Interviewer: A phenylalanine stands out at this site, at the end of a helix beside a loop carrying two aspartates. It belongs to our target, an HPt domain-containing protein from Aliivibrio.

The target sequence is: MINISILEEMFDGDKDILRQLFELYLEEHSTLSDTINEQYKNNKLPELFRTFHTLYGALSNLCEEDILPLIKAIEANAKNHETPPQHSIDSVIAELAKIKQQMTDYLND

The starting binder is a nanobody: QLQLVESGGGLVQAGGSMRLSCAASRNIRMMVMGWHRQAPGKQRELVAKIEGDSTYYADSVKGRFTISRDNTKNTVYLQMNSLKVEDTAVYYCAASFPGLTKEYWGQGTQVTVSS

Backbone model:
Amino acid sequence: MINISILEEMFDGDKDILRQLFELYLEEHSTLSDTINEQYKNNKLPELFRTFHTLYGALSNLCEEDILPLIKAIEANAKNHETPPQHSIDSVIAELAKIKQQMTDYLND
Amino acid sequence: QLQLVESGGGLVQAGGSMRLSCAASRNIRMMVMGWHRQAPGKQRELVAKIEGDSTYYADSVKGRFTISRDNTKNTVYLQMNSLKVEDTAVYYCAASFPGLTKEYWGQGTQVTVSS
């Protein structure tokens, strides 16, 4: 999950810029879970590496607190031409859904 | 909306100094901020970039230009020293969120270095 309280503090309480960030994230990552599933099912490890490398950076900047180590491990598996465990992929997709809900709730508030 | 407005450009003699400012309409503390330039007939090129405490400079400006920011004023600066005629360009301020692809641009400010 992302830490919205820390994010608000980092933006000095500027809710408008934080809303723009969440809108942009949701737009750019609208098909992210489908992309991950397709890459994984088809064993597209170079693509999976690039997807998880980018995702690590994006979530780190969103003050994500729970799955960053797991994302790094999946990135390392893919970089080394090793198929990540299915349960690791499932856990990331589940957490991405929670993060999406946090952002959606913030935008509707 | 995030808006960026550059200022501080103008005419300067070679060897001189000039400081550009980029005022942001929103908090930029967590953003990647950069300066680009476009000389007549050339493609726009990255000059300097700042993300947190990390900075990057194009080889053509290293040691002469310094990027900095004041997050309390939502402002980014480009201090340009030892200016050369080849530094003549329109200078643009740019911003992006780390890990995202959208870029926000200012309108540009002209810098002209005369010999």

How do the two meet?

Designer: All structures and binding outcomes here come from computation, not from measurement. Residues are numbered sequentially along each chain, without an antibody numbering scheme.

That phenylalanine is target Phe11, which forms a hydrophobic patch with Met10, Ile17, Leu21 and Leu24. Asp12, Asp14 and Asp16 lie on one side, and Glu27 and Glu28 on the other. The binder's CDR1 loop meets Phe11 and the aspartates, while its CDR3 loop covers the patch and reaches Glu28.

Interviewer: The first round changes binder Glu103 to Ala, in CDR3. What happens?

Designer: It comes out ahead in the prediction and becomes the current lead. Neither residue holds a steady contact with the target. Elsewhere, binder Tyr104 gains a hydrogen bond to target Gln20, and binder Asn27 loses its backbone hydrogen bond to Asp14. Removing a negative charge may help against an acidic surface, though no direct contact shows this.

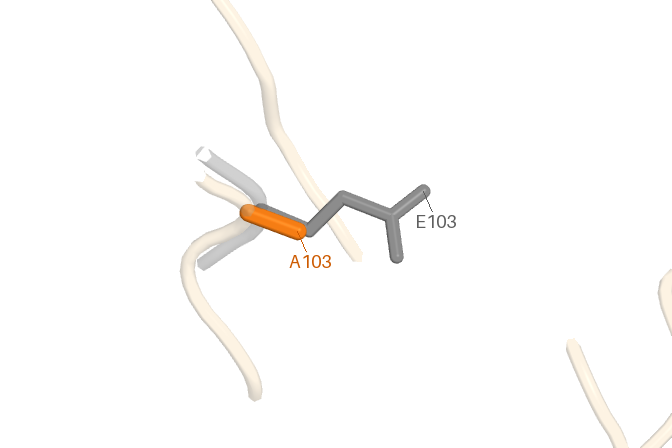
Binder Glu103 to Ala, with the old side chain gray and the new one orange; target residues, blue in close-ups, are too distant to appear here. Only one of the repeated predictions is pictured each time, with dashes for its possible hydrogen bonds; the description keeps to bonds found in a majority of the models.

Interviewer: With Ala103 in place, what about Met30 to Phe in CDR1?

Designer: The prediction is about level, so methionine stays. Both side chains rest against target Met10 and Phe11. The ring finds no new partner, while binder Asn27 loses its hydrogen bond to the Phe11 backbone and binder Tyr104 stops packing against Gln20.

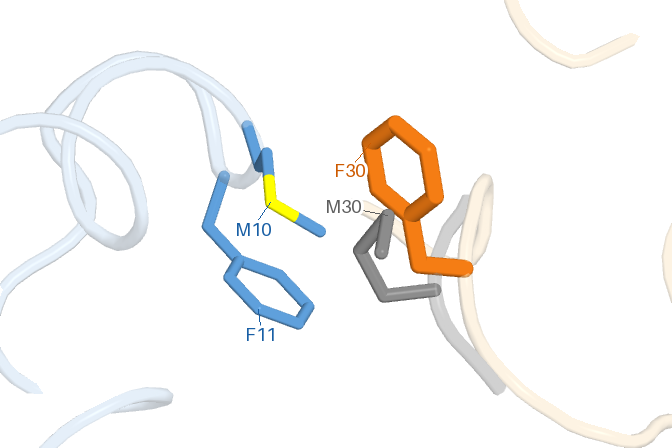
Binder Met30 to Phe, beside target Met10 and Phe11.

Interviewer: And Tyr104 to Leu, in CDR3?

Designer: By the model, this design is more likely to bind, and Leu104 joins the current lead. Tyrosine packs against target Gln20 and hydrogen-bonds to it, whereas leucine only grazes Gln20 and Leu24. The benefit may come from its neighbours: binder Phe97 now touches Gln20, Thr101 packs against Glu28, and Lys102 forms a salt bridge with Glu27. Meanwhile, CDR1 gives up some contact with target Phe11 and Ile17.

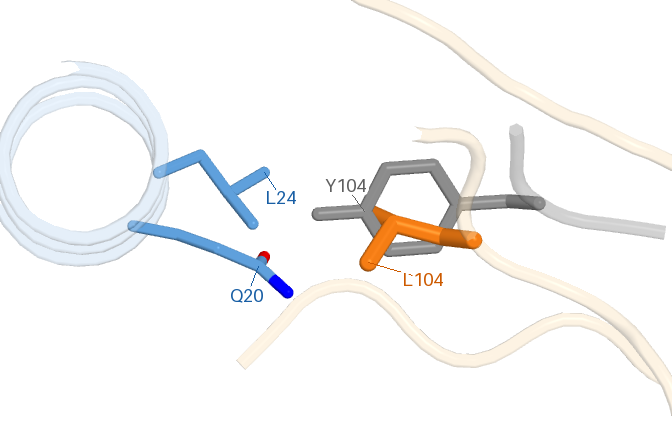
Binder Tyr104 to Leu, with target Gln20 and Leu24.

Interviewer: What does Gly99 to Leu do in the same loop?

Designer: It falls far behind the current lead in the prediction. Glycine lightly brushes target Glu28, Ala58 and Asn61. Leucine reaches Leu21 and Leu62 instead, and the binder sits differently: its Met30 and Phe97 leave target Phe11, while its Met31 and Pro98 move onto it. I infer that the original arrangement has no room for this side chain.

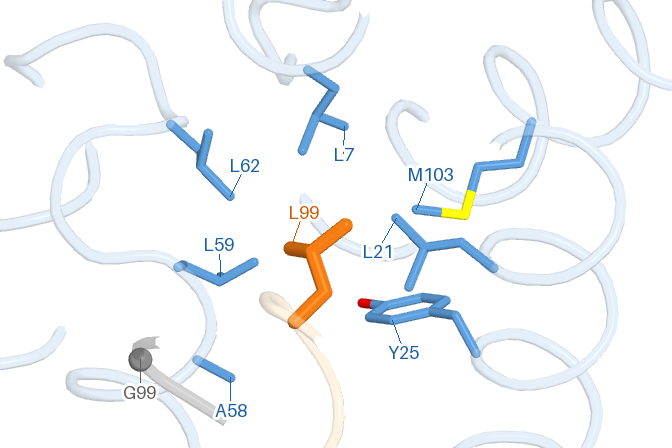
Binder Gly99 to Leu, with the old binder laid onto the new pose, near target residues including Leu21, Ala58 and Leu62.

Interviewer: How does Phe97 to Ile fare, also in CDR3?

Designer: The model makes it less likely to bind. The phenylalanine ring spans target Phe11, Ile17, Gln20, Leu21 and Leu24. Isoleucine keeps only Leu21 from that set and adds Leu62, while binder Leu100 loses touch with Leu24. A smaller, branched side chain seems unable to cover the patch as the flat ring does.

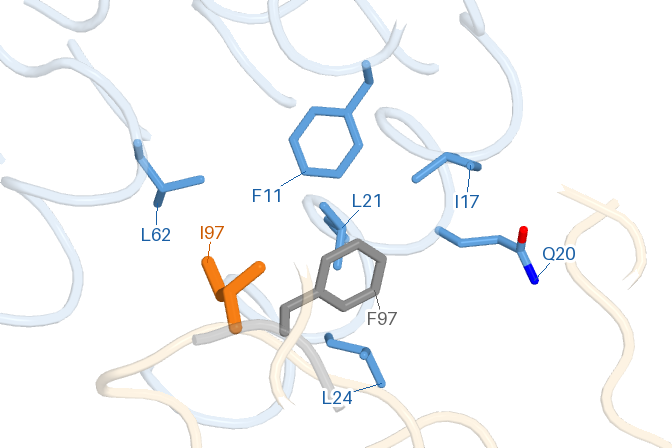
Binder Phe97 to Ile, among target Phe11, Ile17, Gln20, Leu21, Leu24 and Leu62.

Interviewer: What about binder Gly99 to Val?

Designer: It comes out far behind in the prediction. Valine settles against target Ala58 and Asn61, which glycine only skims, and binder Leu2 picks up Ile17. Those added contacts don't explain the drop. Taken with the leucine result, it suggests that the loop needs glycine's small size or its ability to adopt backbone angles that strain other residues.

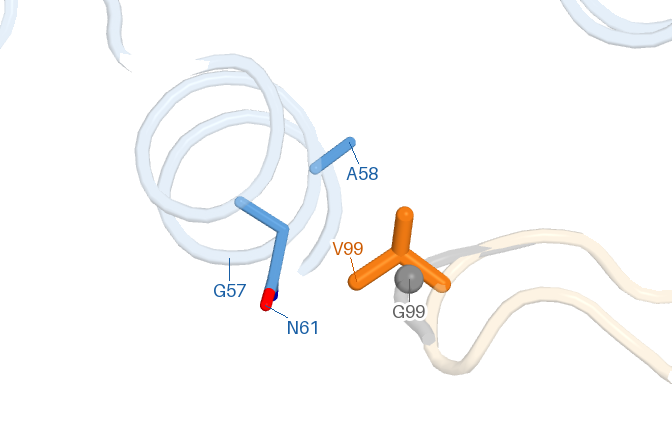
Binder Gly99 to Val, next to target Gly57, Ala58 and Asn61.

Interviewer: Over in CDR1, what comes of Met31 to Asp?

Designer: That design is much less likely to bind, by the model. Methionine has only glancing contact with target Phe11 and Ile17, and aspartate scarcely reaches Asn61. The pose shifts, breaking the links from binder Arg26 to Asp16, Asn27 to Asp12, and Arg29 to the Met10 backbone. A negative charge may be unwelcome in a loop facing hydrophobic and acidic residues.

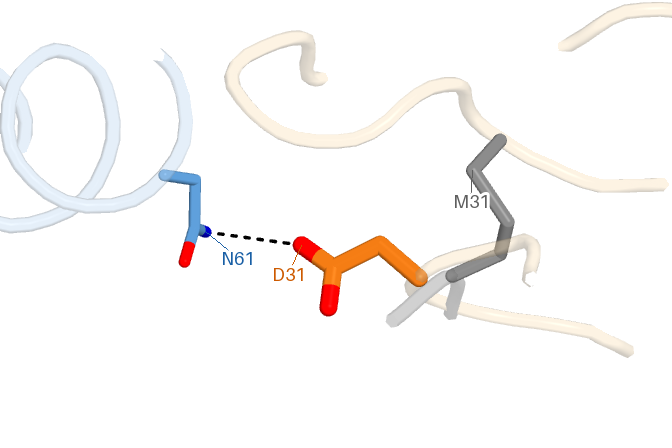
Binder Met31 to Asp near target Asn61, with the old binder laid onto the new pose.

Interviewer: And binder Phe97 to Val?

Designer: The prediction puts it far behind. The model cannot place this binder with confidence, so there are no new contacts to trust. Valine is smaller still than isoleucine, and plausibly leaves even more of the hydrophobic patch uncovered.

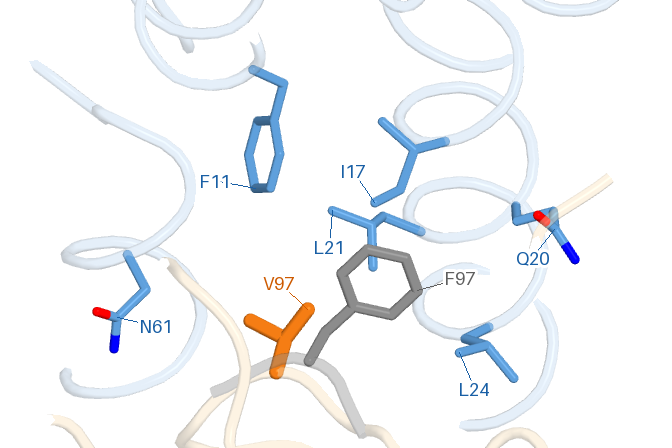
Binder Phe97 to Val, shown with target Phe11, Ile17, Gln20, Leu21, Leu24 and Asn61.

Interviewer: What happens with Phe97 to Trp?

Designer: It is far less likely to bind, according to the model, so phenylalanine stays. Tryptophan still lies against target Phe11, Ile17 and Leu21, but misses Gln20 and Leu24. With both smaller side chains and a larger aromatic one behind, the position appears to depend on shape as well as hydrophobicity.

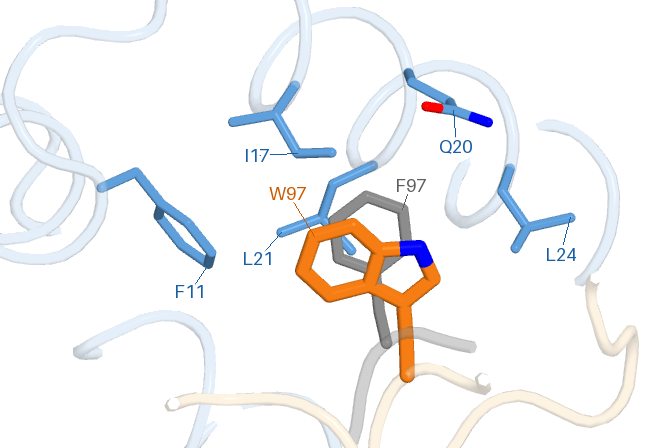
Binder Phe97 to Trp, among target Phe11, Ile17, Gln20, Leu21 and Leu24.

Interviewer: The next mutation is Arg26 to Asn, in CDR1. How does it do?

Designer: It comes out ahead in the prediction, and the current lead now carries Asn26 with Ala103 and Leu104. Arginine forms salt bridges with target Asp14 and Asp16. Asparagine trades them for a hydrogen bond to Asp14 and packing against Ile17. Binder Leu2 also reaches Ile17, and Asn27 regains its backbone bond to Asp14, although Lys102 loses its backbone bond to Glu28. A short polar residue may seat the loop well enough to outweigh the lost charge pairing.

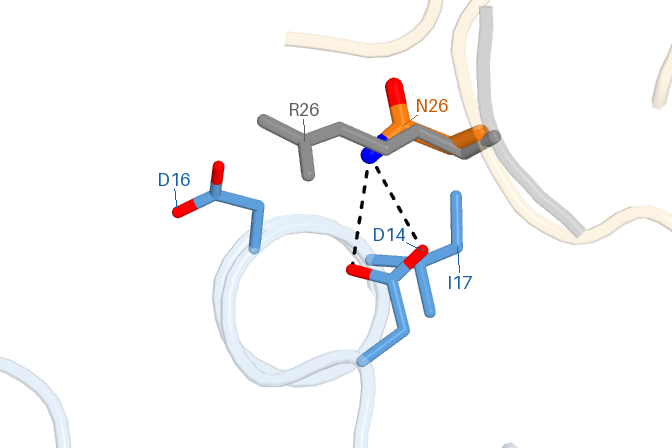
Binder Arg26 to Asn, beside target Asp14, Asp16 and Ile17.

Interviewer: In CDR3, what about Leu100 to His?

Designer: The model leaves it far behind the current lead. Leucine fits against target Leu21, Leu24, Tyr25 and Glu28. Histidine loses Leu21 and Tyr25 and makes a hydrogen bond to Glu28, while binder Thr101 loses its whole hold on that glutamate. The polar ring seems both to suit the patch poorly and to displace its neighbour.

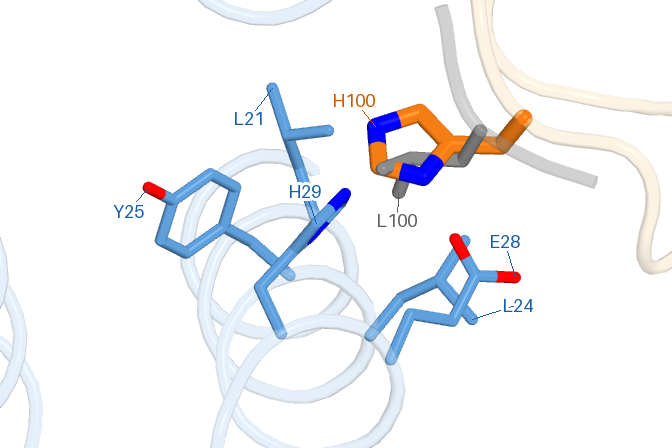
Binder Leu100 to His, with target Leu21, Leu24, Tyr25, Glu28 and His29.

Interviewer: And next door, binder Thr101 to Leu?

Designer: Predicted binding is about unchanged, and threonine stays. It packs against target Glu28 and hydrogen-bonds to it through both side chain and backbone. Leucine keeps only the backbone bond, while binder Lys102 regains its own. The backbone may therefore matter more here than the hydroxyl.

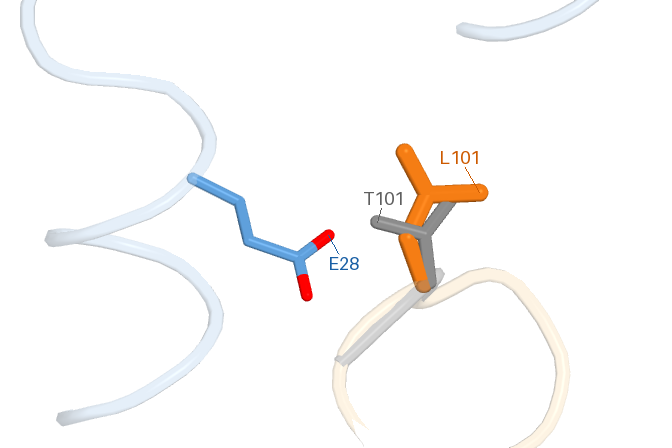
Binder Thr101 to Leu, beside target Glu28.

Interviewer: What does Asn27 to Arg do in CDR1?

Designer: It comes out behind in the prediction. Asparagine hydrogen-bonds to target Asp12 and, through its backbone, to Asp14. Arginine replaces those bonds with salt bridges to both, and binder Asn26 slips off Ile17. Exposed salt bridges compete with water, so they may not repay the loss of a close fit.

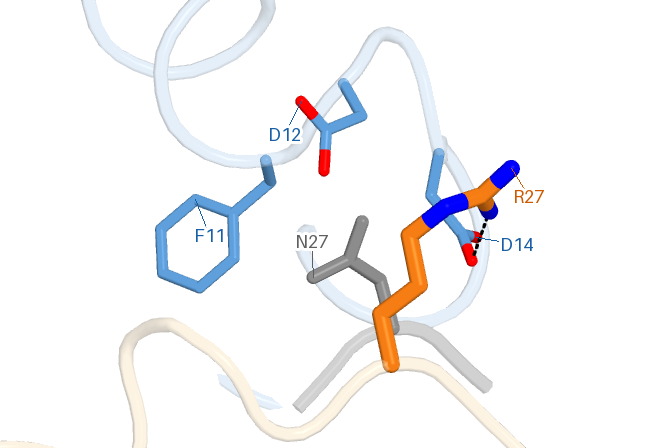
Binder Asn27 to Arg, near target Phe11, Asp12 and Asp14.

Interviewer: How about Pro98 to Ser, in CDR3?

Designer: Binding is less likely, by the model. Proline rests against target Asn61, whereas serine hydrogen-bonds to it through side chain and backbone. Binder Met31 and Leu104 also gain packing, so the contacts alone don't account for the result. Proline's ring restricts the backbone and may help hold the loop in shape.

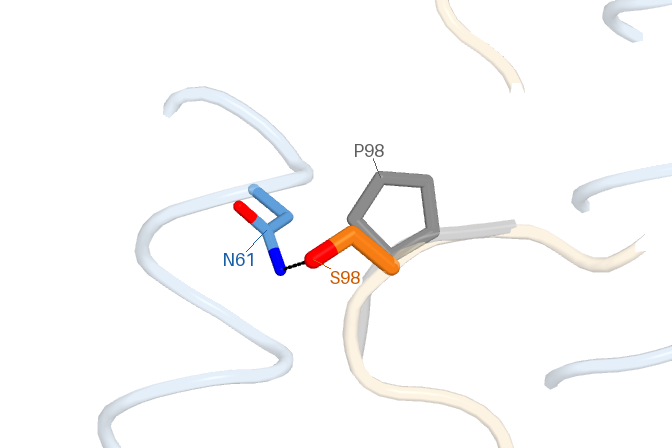
Binder Pro98 to Ser, next to target Asn61.

Interviewer: What happens with binder Thr101 to Arg?

Designer: It roughly ties with the current lead in the prediction and is not carried forward. Arginine retains the backbone hydrogen bond to target Glu28, but gives up threonine's side-chain bond and packing. Despite its positive charge, it forms no salt bridge there.

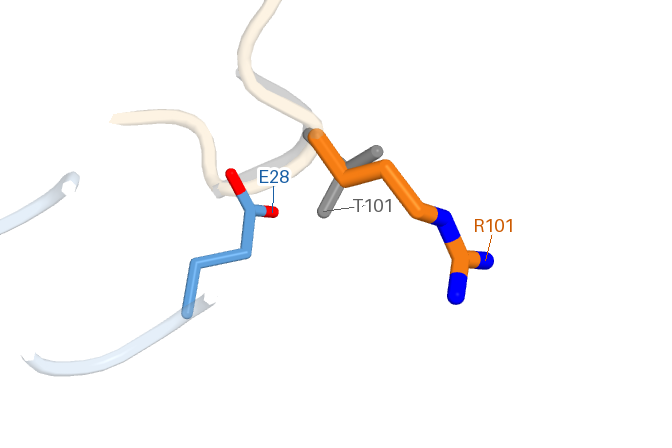
Binder Thr101 to Arg, with target Glu28.

Interviewer: And Thr101 to Ser?

Designer: The model sees little difference, so threonine remains. Serine keeps the backbone and side-chain hydrogen bonds to target Glu28, losing only the packing. Every residue tried here preserves the backbone bond, which may be why such different side chains fare alike.

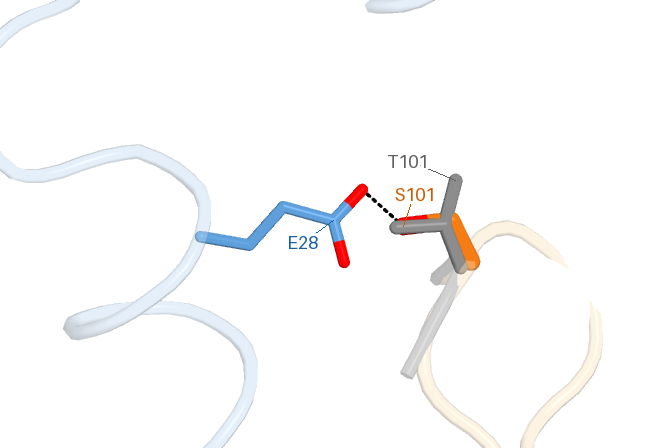
Binder Thr101 to Ser, near target Glu28.

Interviewer: Further along CDR3, what about Leu104 to Phe?

Designer: It comes out about even in the prediction, and leucine stays. In the current lead, leucine packs against target Leu24, whereas phenylalanine only brushes Gln20. CDR1 gains contacts with target Glu9, Met10 and Ile17, while binder Thr101 loses its packing against Glu28. These gains and losses may cancel.

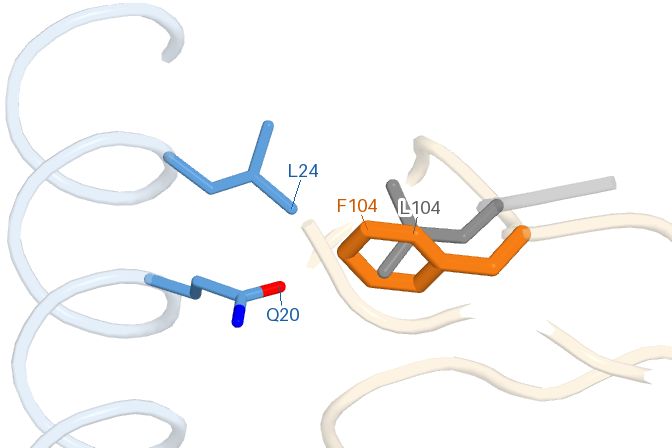
Binder Leu104 to Phe, with target Gln20 and Leu24.

Interviewer: How does Asn26 to Ile fare in CDR1?

Designer: The model finds it much less likely to bind. Isoleucine keeps the contact with target Ile17, but its side chain cannot hydrogen-bond to Asp14. Binder Asn27 also loses its backbone bond to Asp14, and Phe97 comes off Gln20. That suggests position 26 needs to offer the aspartate a polar partner, as asparagine and arginine both do.

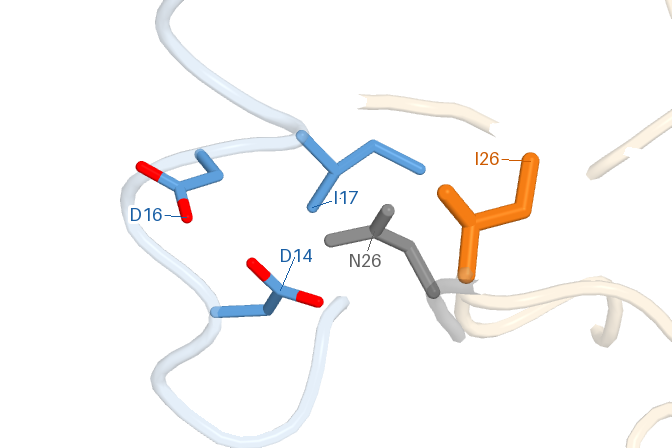
Binder Asn26 to Ile, beside target Asp14, Asp16 and Ile17.

Interviewer: And Asn26 to Glu?

Designer: It lands far behind in the prediction. The hydrogen bond to target Asp14 and the packing against Ile17 both disappear, and glutamate puts a negative charge close to Asp14 and Asp16. Repulsion is the likely reason for at least part of the drop.

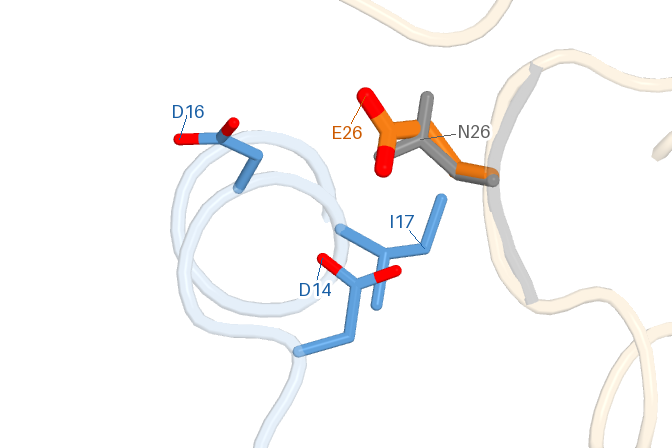
Binder Asn26 to Glu, near target Asp14, Asp16 and Ile17.

Interviewer: Which design is best overall?

Designer: The one combining Arg26 to Asn, Glu103 to Ala and Tyr104 to Leu. It comes out far ahead of the starting nanobody in the prediction, and its interface is modelled with confidence.

Its sequence is: QLQLVESGGGLVQAGGSMRLSCAASNNIRMMVMGWHRQAPGKQRELVAKIEGDSTYYADSVKGRFTISRDNTKNTVYLQMNSLKVEDTAVYYCAASFPGLTKALWGQGTQVTVSS

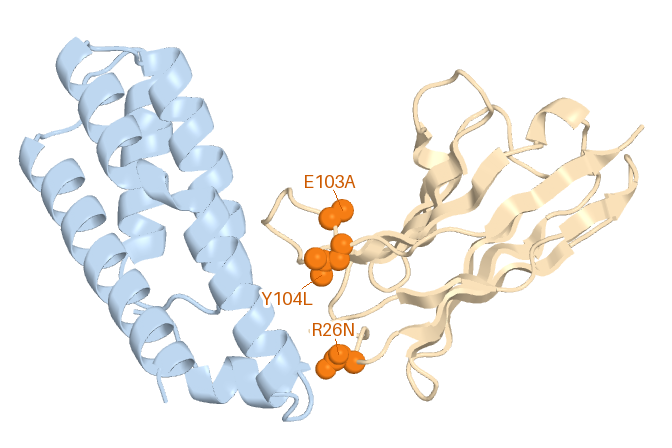
The whole final complex, with the target pale blue, the binder pale orange and the side chains that differ from the start as orange spheres.

Interviewer: So what does this target want from a binder?

Designer: The predictions favor a closely fitted hydrophobic centre in CDR3. Binder Phe97 spans the patch from target Phe11 to Leu24, and Leu100 extends the coverage to Tyr25 and Glu28. Between them, Pro98 and Gly99 are preferred, probably for loop shape. Position 101 accepts varied side chains while its backbone bonds to target Glu28, and binder Lys102 pairs with Glu27. Alanine is favored over glutamate at 103, and leucine over tyrosine at 104, where phenylalanine does about as well as leucine.

In CDR1, the predictions favor short, neutral hydrogen-bonding residues: asparagine comes out ahead of arginine at both 26 and 27, even facing the target's aspartates. Binder Arg29 supplies a salt bridge to Asp12, and either methionine or phenylalanine at 30 covers target Met10 and Phe11. From the framework, binder Gln1 and Leu2 add contacts around target Gln20.

The model argues against acidic residues at binder positions 26 and 31, a purely hydrophobic side chain at 26, a smaller or larger one at 97, added bulk at 99 and a polar ring at 100.